Interviewer: Which surface of the chemotaxis protein CheW, from Alicyclobacillus, does this 68-residue minibinder cover?

The target sequence: MAEQQIVVFSLAGEKYGVPVAQVESIERVMEITRVPRTLPFIKGVVNLRGQVVPVIDLRERFQFEAAEYTEDTRMVVVRVDDMVVGVVVDSVHDVRTIDSDAVEEPPSMVGGMHAAYLNGVYRSGEDLLVLVNLPKVLSEAEAKQLQEAELAVHGE

The starting binder: MTEEEIRGLSFSEAIEKFLENGYKVLIQDQTDDPNFLYLKVLDKETDKTYEYRYDYKEKEAELIRELN

The two are predicted to dock like this:
């Protein structure tokens, strides 16, 4: 059995997952410094333990209905390659072990999210987990724009 | 499972260690301090639940209390 461990979070009432190996921390949402002239889902940057971390909002990235932040809202700080990004989600629940061989291909759309952004779907108990491919969530141009926004704020 | 087994592990490594040792891991945050994350872990063999505080800077987890 090829095991993989997944951080489980919610967006718009559905359960999603990312590999725990990509997660550096799970934070409450802190004050976000807006960076002008960015895409709507790029919320800005935060100061996390002295590090400037760009922040994206997955609800806005996938065009879900807008929602206000709550006491359950979390920022999942992830590292993908050399990029560290804070990803805002509705809530974070637990970490589960899944069988990678039992991951199924997603439909073309899951919860407003194109299958191009997904690694698949997995049934975990009563939940259906939508596994997110974080590297694919940002285009190369969008990742460069986030990096430039981070450097502009840090440099100033 | 002991605090010594977690000492020096990154967040993801510490979580994986709990899971490998048969714990169920819940994410729980009881503080505004970004240096820490509280975890609720269930030992399925004993049915006991524990609260740990993971320290991101020091890379260690402290057992805070048994919850039941």
């Amino acid at each position: 059995m090829a095991e993989q461990q997944i951080v489980v979070f919610s967006l718009a009432g559905e359960k999603y997952g990312v590999p725990v190996a990509q997660v550096e921390s799970i934070e409450r949402v802190m004050e976000i410094t807006r960076v002008p002239r960015t895409l709507p889902f790029i919320k800005g940057v935060v100061n996390l333990r002295g590090q400037v971390v760009p922040v994206i909002d997955l609800r806005e990235r996938f065009q879900f209905e807008a929602a206000e932040y709550t006491e359950d809202t979390r920022m999942v700080v992830v590292r993908v390659d050399d990029m560290v990004v804070g990803v805002v989600v509705d809530s974070v629940h637990d970490v589960r072990t899944i069988d990678s061989d039992a991951v199924e291909e997603p439909p073309s759309m899951v919860g407003g999210m194109h299958a191009a952004y997904l690694n698949g779907v997995y049934r975990s108990g009563e939940d259906l987990l939508v596994l997110v491919n974080l590297p694919k969530v940002l285009s190369e141009a969008e990742a460069k724009q986030l990096q430039e926004a981070e450097l502009a704020v840090h440099g100033e | 499972m002991t605090e010594e087994e977690i000492r020096g592990l990154s967040f993801s490594e510490a979580i994986e260690k709990f899971l490998e040792n048969g714990y169920k891991v819940l994410i729980q945050d009881q503080t505004d301090d970004p240096n820490f994350l509280y975890l609720k872990v269930l030992d399925k063999e004993t049915d006991k639940t524990y609260e740990y505080r993971y320290d991101y800077k020091e890379k260690e987890a402290e057992l805070i209390r048994e919850l039941n």

Designer: It covers exposed strand edges and a neighbouring helix, where hydrophobic side chains lie among charged ones. Every structure and change in binding here is computed rather than measured. Each step modifies the parent sequence, the best design so far.

Interviewer: On the binder's first strand, D29 forms a salt bridge with target R28 and Q30 has no steady partner; loop residue T31 grazes that arginine. With D29Q+Q30Y+T31D, is the predicted hold firmer?

Designer: No, less firm. D31 takes over the bridge, Q29 meets target R74, and Y30 brushes target R28. The relocated charge may be an imperfect replacement.

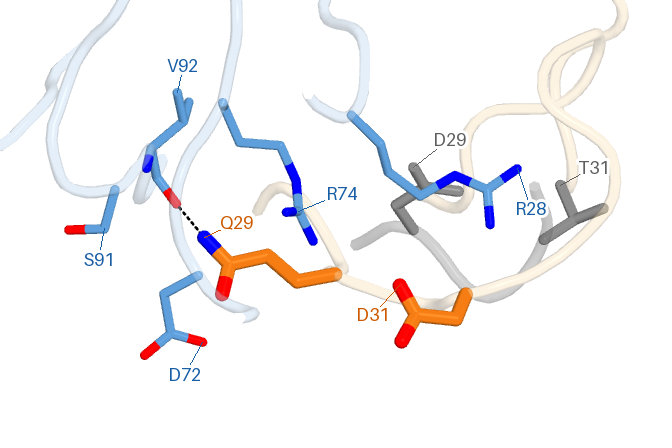
D29Q and T31D, with old side chains gray, new ones orange, and target residues, including R28 and R74, blue. In every panel, a dashed line is a polar contact in that particular model; the text goes by what most predictions agree on, which may be fewer bonds.

Interviewer: Helix residue F11 rests against target V23, E24 and I26. Loop residue Y56 contacts target S25 and R49 and hydrogen-bonds to target I26's backbone. Can F11L+Y56W out-bind the parent sequence in the predictions?

Designer: No, it falls far short, with no reliable placement. Leucine may underfill the site, or tryptophan may fit tyrosine's poorly.

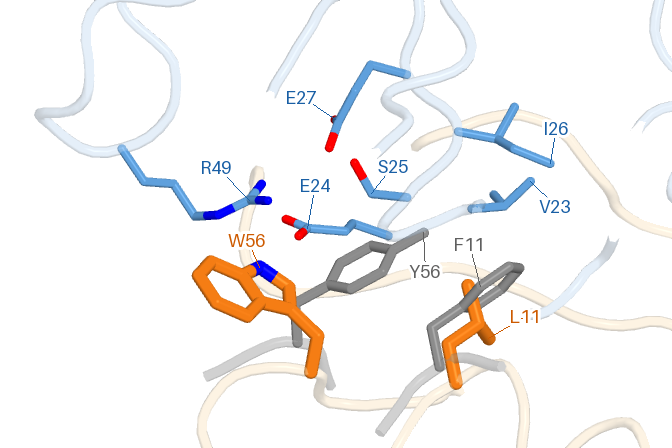
F11L and Y56W beside target V23, I26 and R49.

Interviewer: Helix residue E16 touches target V20, while Q30 is free. Does E16L+Q30W make a better predicted binder?

Designer: No, it's about the same. L16 adds target Q5 and W30 grazes target R28, which gains a hydrogen bond from T31's backbone but loses D29's packing. These changes may cancel.

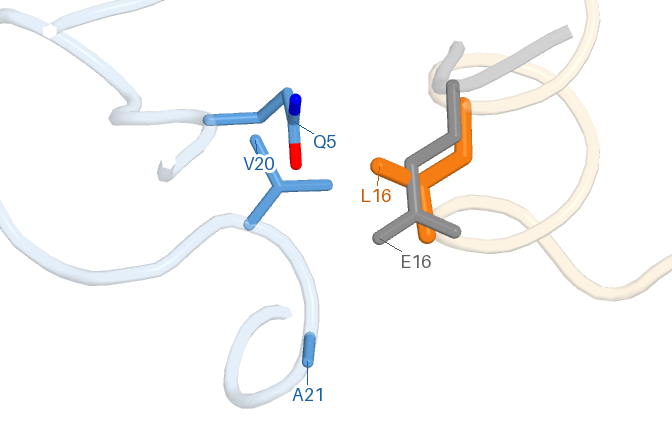
E16L beside target Q5, V20 and A21.

Interviewer: E16K+N35D+Y56L revisits E16 and Y56 and changes a loop asparagine that skims target R49. Is modelled binding tighter, looser or the same?

Designer: Much looser, with no dependable pose. Losing the tyrosine is a plausible cause, though two charges also change.

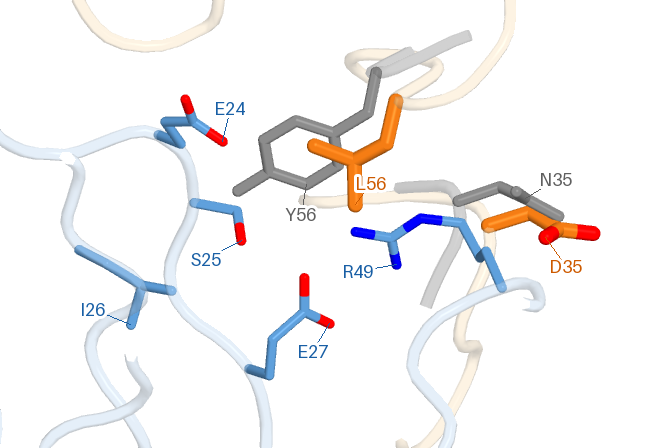
Y56L and N35D near target S25, I26 and R49.

Interviewer: Helix residue L19 contacts target Q5 and V95. Strand residue I27 lies against target I26, V92 and H93, pairing backbones with the last. Would L19A+I27E be expected to hold more firmly?

Designer: No, far less firmly. A19 only grazes target Q5, and E27 target H93. Binder Q28 picks up target I26 and V92, apparently too little to replace the lost packing and pairing.

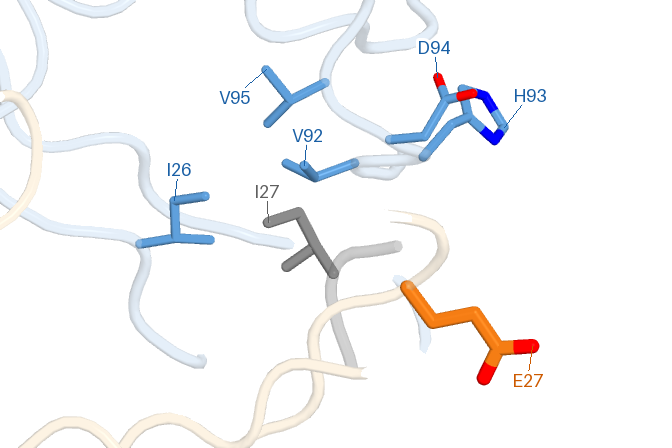
I27E beside target I26, V92 and H93.

Interviewer: Helix residue S12 touches target V20. Can S12K+Q30E+Y56F, which also changes the free glutamine and the hydrogen-bonding tyrosine, beat the parent sequence's predicted binding?

Designer: No, it falls far below, without a convincing pose. Phenylalanine keeps the ring but lacks the hydroxyl, suggesting that the hydrogen bond matters, although the long lysine could also be responsible.

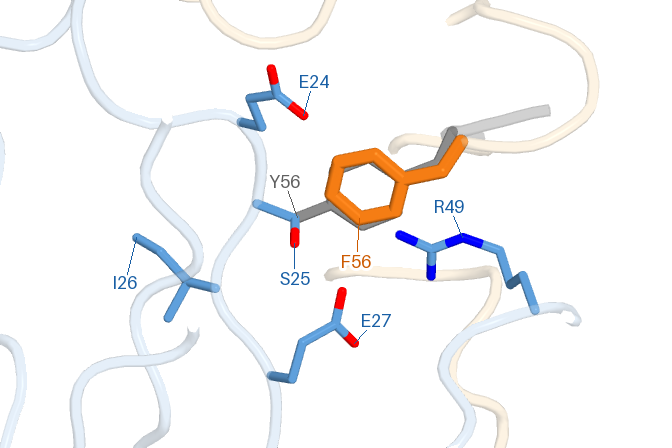
Y56F beside target S25, I26 and R49.

Interviewer: Helix residue I15 contacts target V20 and V95, L19 contacts target Q5 and V95, and second-strand L37 brushes target I26. Does I15L+L19A+L37I improve predicted binding?

Designer: Yes, and it becomes the parent sequence. L15 keeps both partners, A19 keeps target Q5, and I37 remains peripheral. Binder F11 gains target S25, S12 gains target A21, and K24 forms a salt bridge with target D94. The helix may settle better, but no single substitution can take the credit.

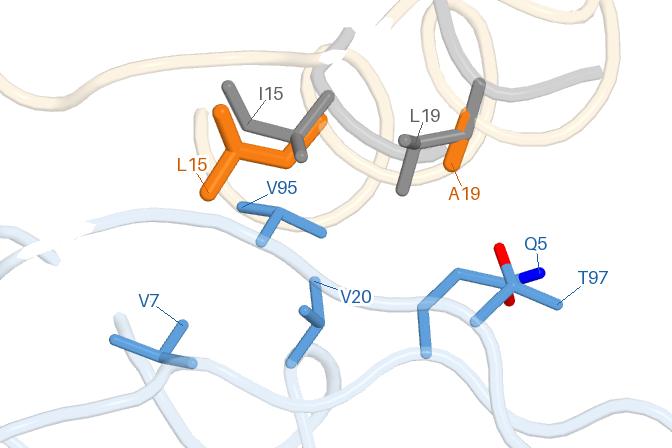
I15L and L19A near target Q5, V20 and V95.

Interviewer: Strand residue V25 touches target V95 and pairs with its backbone; E16 touches target V20. What is the computed verdict on E16Q+V25W: tighter, looser or the same?

Designer: Much looser. W25 still touches target V95, but the backbone bond disappears, as do L15's contact there and K24's bridge. Q16 makes only glancing contacts. The bulky ring probably pries the strands apart.

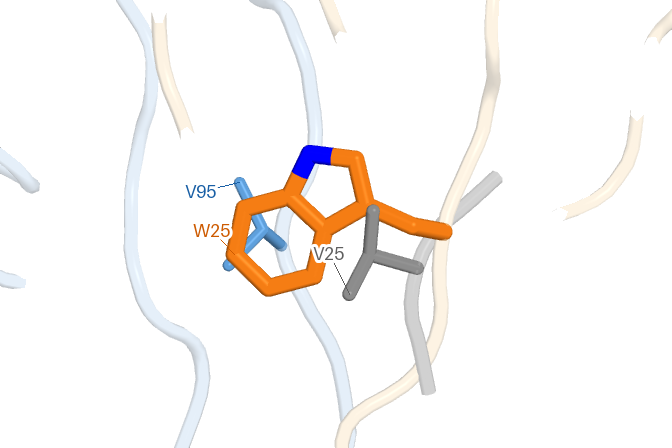
V25W beside target V95.

Interviewer: I27 still lies against target I26, V92 and H93, and Q30 now skims target R28. With I27D+Q30P, is the predicted grip firmer?

Designer: Yes, firmer, and both carry forward. D27 largely lets go, but P30 nestles against target I26, E27, R28 and R74, its backbone hydrogen-bonding to target R28. Binder Q28 contacts target I26 and bonds to target H93's backbone, while K24 bonds to target V95's. The strand seems to find a new fit that outweighs losing isoleucine.

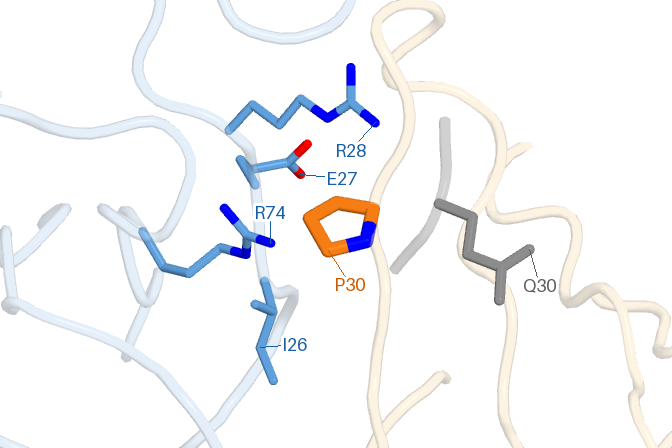
Q30P near target I26, E27, R28 and R74, with the old binder laid onto the new pose.

Interviewer: F11 spans target V23 through I26, S12 meets target V20 and A21, and Q28 has those new contacts. Can F11H+S12A+Q28N out-bind the parent sequence, as modelled?

Designer: No, it falls far short, and its placement is uncertain. Histidine is more polar than phenylalanine and asparagine is shorter than glutamine; either might cost contacts.

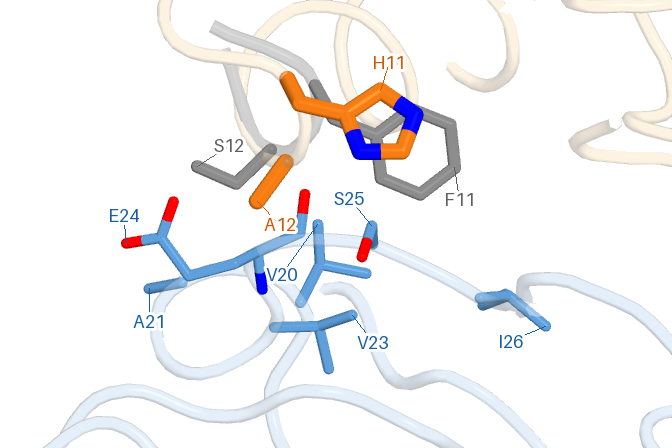
F11H and S12A near target V20, A21, V23 and I26.

Interviewer: Strand residue K24 engages target D94 and V95 but lies near the like-charged target R96. S12 sits against the target helix. Does S12W+K24Y make a better predicted binder?

Designer: No, a far worse one, with no trustworthy pose. Tryptophan may crowd the helix, and tyrosine cannot form the salt bridge.

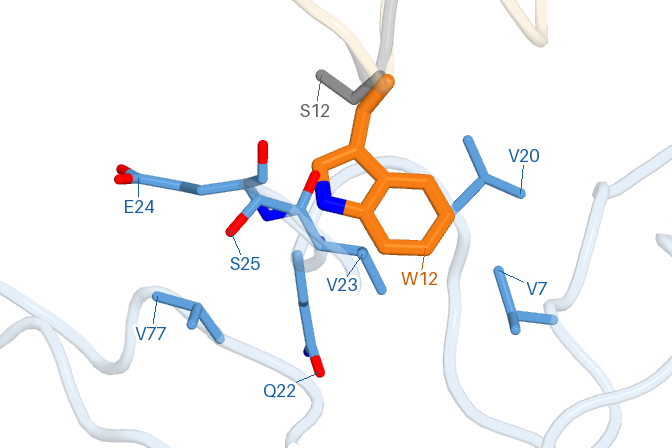
S12W near target V20 and V23, with the variant laid onto the earlier design's pose.

Interviewer: S12I+V25I+P30N alters the residues against target V20, V95 and R28, respectively. Is expected binding tighter, looser or unchanged?

Designer: Much looser. There is no reliable structure to explain it, but added bulk at snug sites or the loss of proline's ring could contribute.

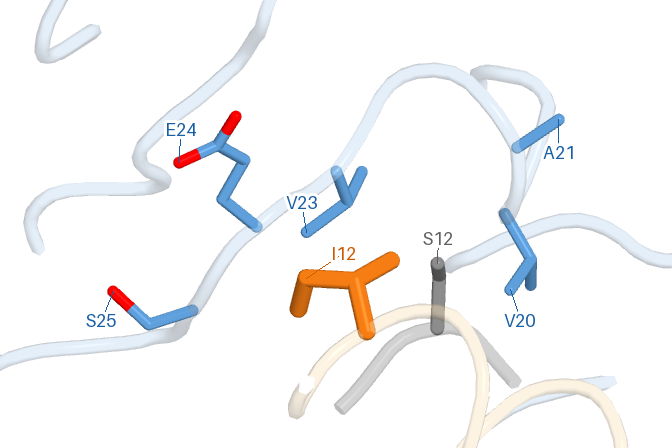
S12I near target V20, A21 and V23.

Interviewer: Q28 and I37 both contact target I26, while second-strand L39 has no steady partner. Would Q28L+I37L+L39M be predicted to hold more firmly?

Designer: No, about as firmly, so the parent sequence stays. Both leucines touch target I26, and M39 stays uninvolved. Q28's hydrogen bond and K24's polar contacts vanish, which suggests they are dispensable, perhaps offset by less repulsion from target R96.

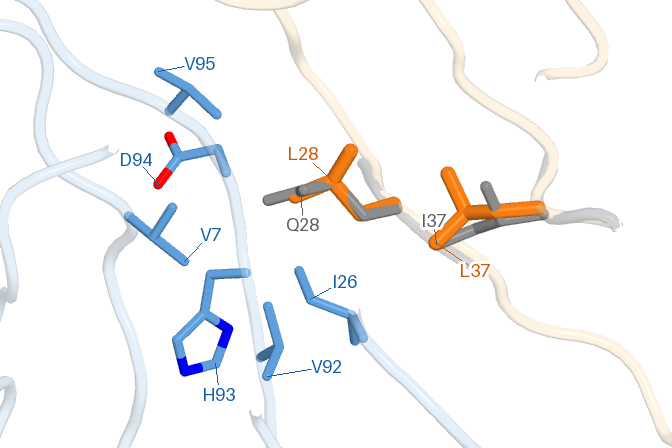
Q28L and I37L near target I26, V92 and H93.

Interviewer: Strand residue L26 grazes target H93 and D94; P30 contacts target I26, E27, R28 and R74. Can L26K+P30W surpass the parent sequence's computed binding?

Designer: No, it falls far behind. K26 stays marginal, W30 keeps only the arginines, and E16 and K24 lose contacts, though Q28 gains a bond to target V92's backbone. Tryptophan probably cannot tuck in as proline does.

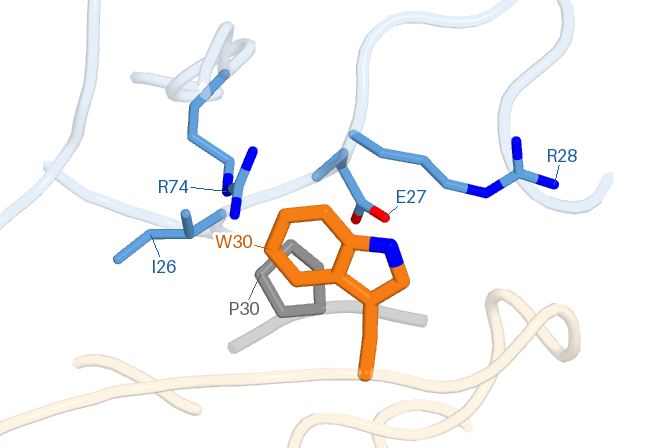
P30W beside target I26, E27, R28 and R74.

Interviewer: A19 touches target Q5, while T31 and N35 brush target R28 and R49, respectively. Does A19T+T31Y+N35W improve predicted binding?

Designer: No, it's far worse. The binder docks differently, with W35 against target V7, V20, V23, I26 and V95, and neither T19 nor Y31 in steady contact. Tryptophan may compete for the hydrophobic patch that the binder's helix otherwise covers.

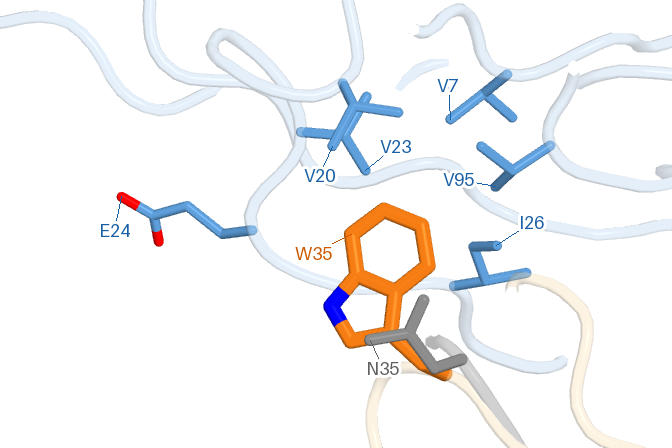
N35W near target V7, V20, V23, I26 and V95, with the old binder laid onto the new pose.

Interviewer: Loop residue P34 rests on target R49 and bonds to it through its backbone; P30 does likewise with target R28. Is P30W+P34S predicted to bind tighter, looser or the same?

Designer: Much looser, without a credible pose. Tryptophan again may fit poorly, and serine may make the loop too flexible.

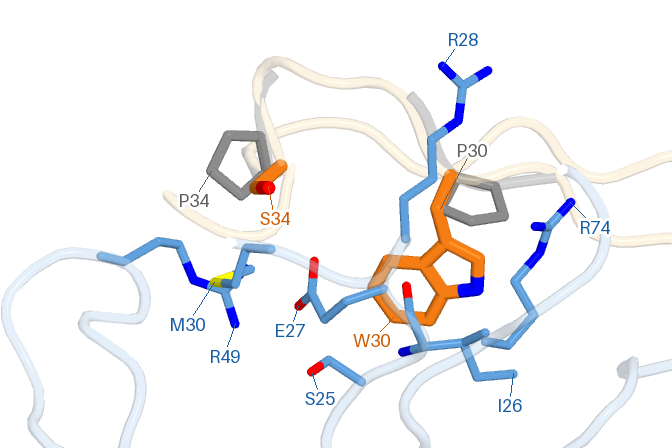
P30W and P34S near target R28, R49 and R74, with the variant laid onto the earlier design's pose.

Interviewer: Which design comes out best?

Designer: The one carrying I15L+L19A+I27D+Q30P+L37I. Its predicted binding is far better than the starting binder's, and its interface is modelled with confidence.

Its sequence: MTEEEIRGLSFSEALEKFAENGYKVLDQDPTDDPNFIYLKVLDKETDKTYEYRYDYKEKEAELIRELN

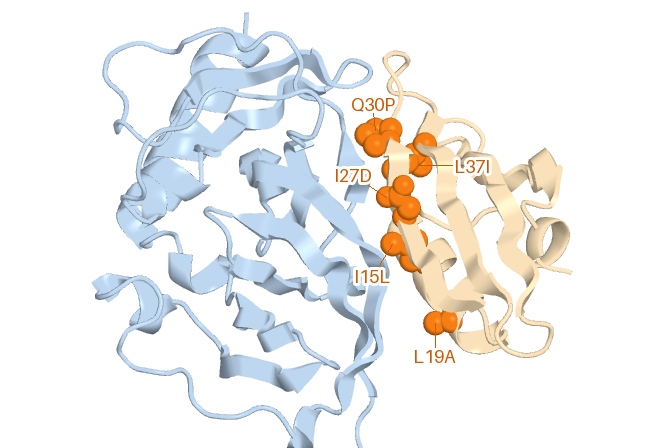
The whole final complex, with the target pale blue, the binder pale orange, and side chains that differ from the start as orange spheres.

Interviewer: What does this target want from a binder?

Designer: The predictions favor hydrophobic F11 and L15, with a small residue at 12, over the patch around target V20 and V23. Along the strand, they favor compact V25 pairing with target V95, a side chain at 28 that reaches target I26, and P30 tucked beside target R28. Acidic D29 and D32 meet target R74 and R28, respectively. P34 and Y56 contact target R49, with the tyrosine's hydroxyl reaching target I26's backbone.

They disfavor bulk at binder positions 12, 25 and 35, and replacing F11, Y56 or an established P30. Because the substitutions come in groups, each preference is an inference, and context matters: L19A, like an acid at 27, appears in both a predicted gain and a large predicted loss.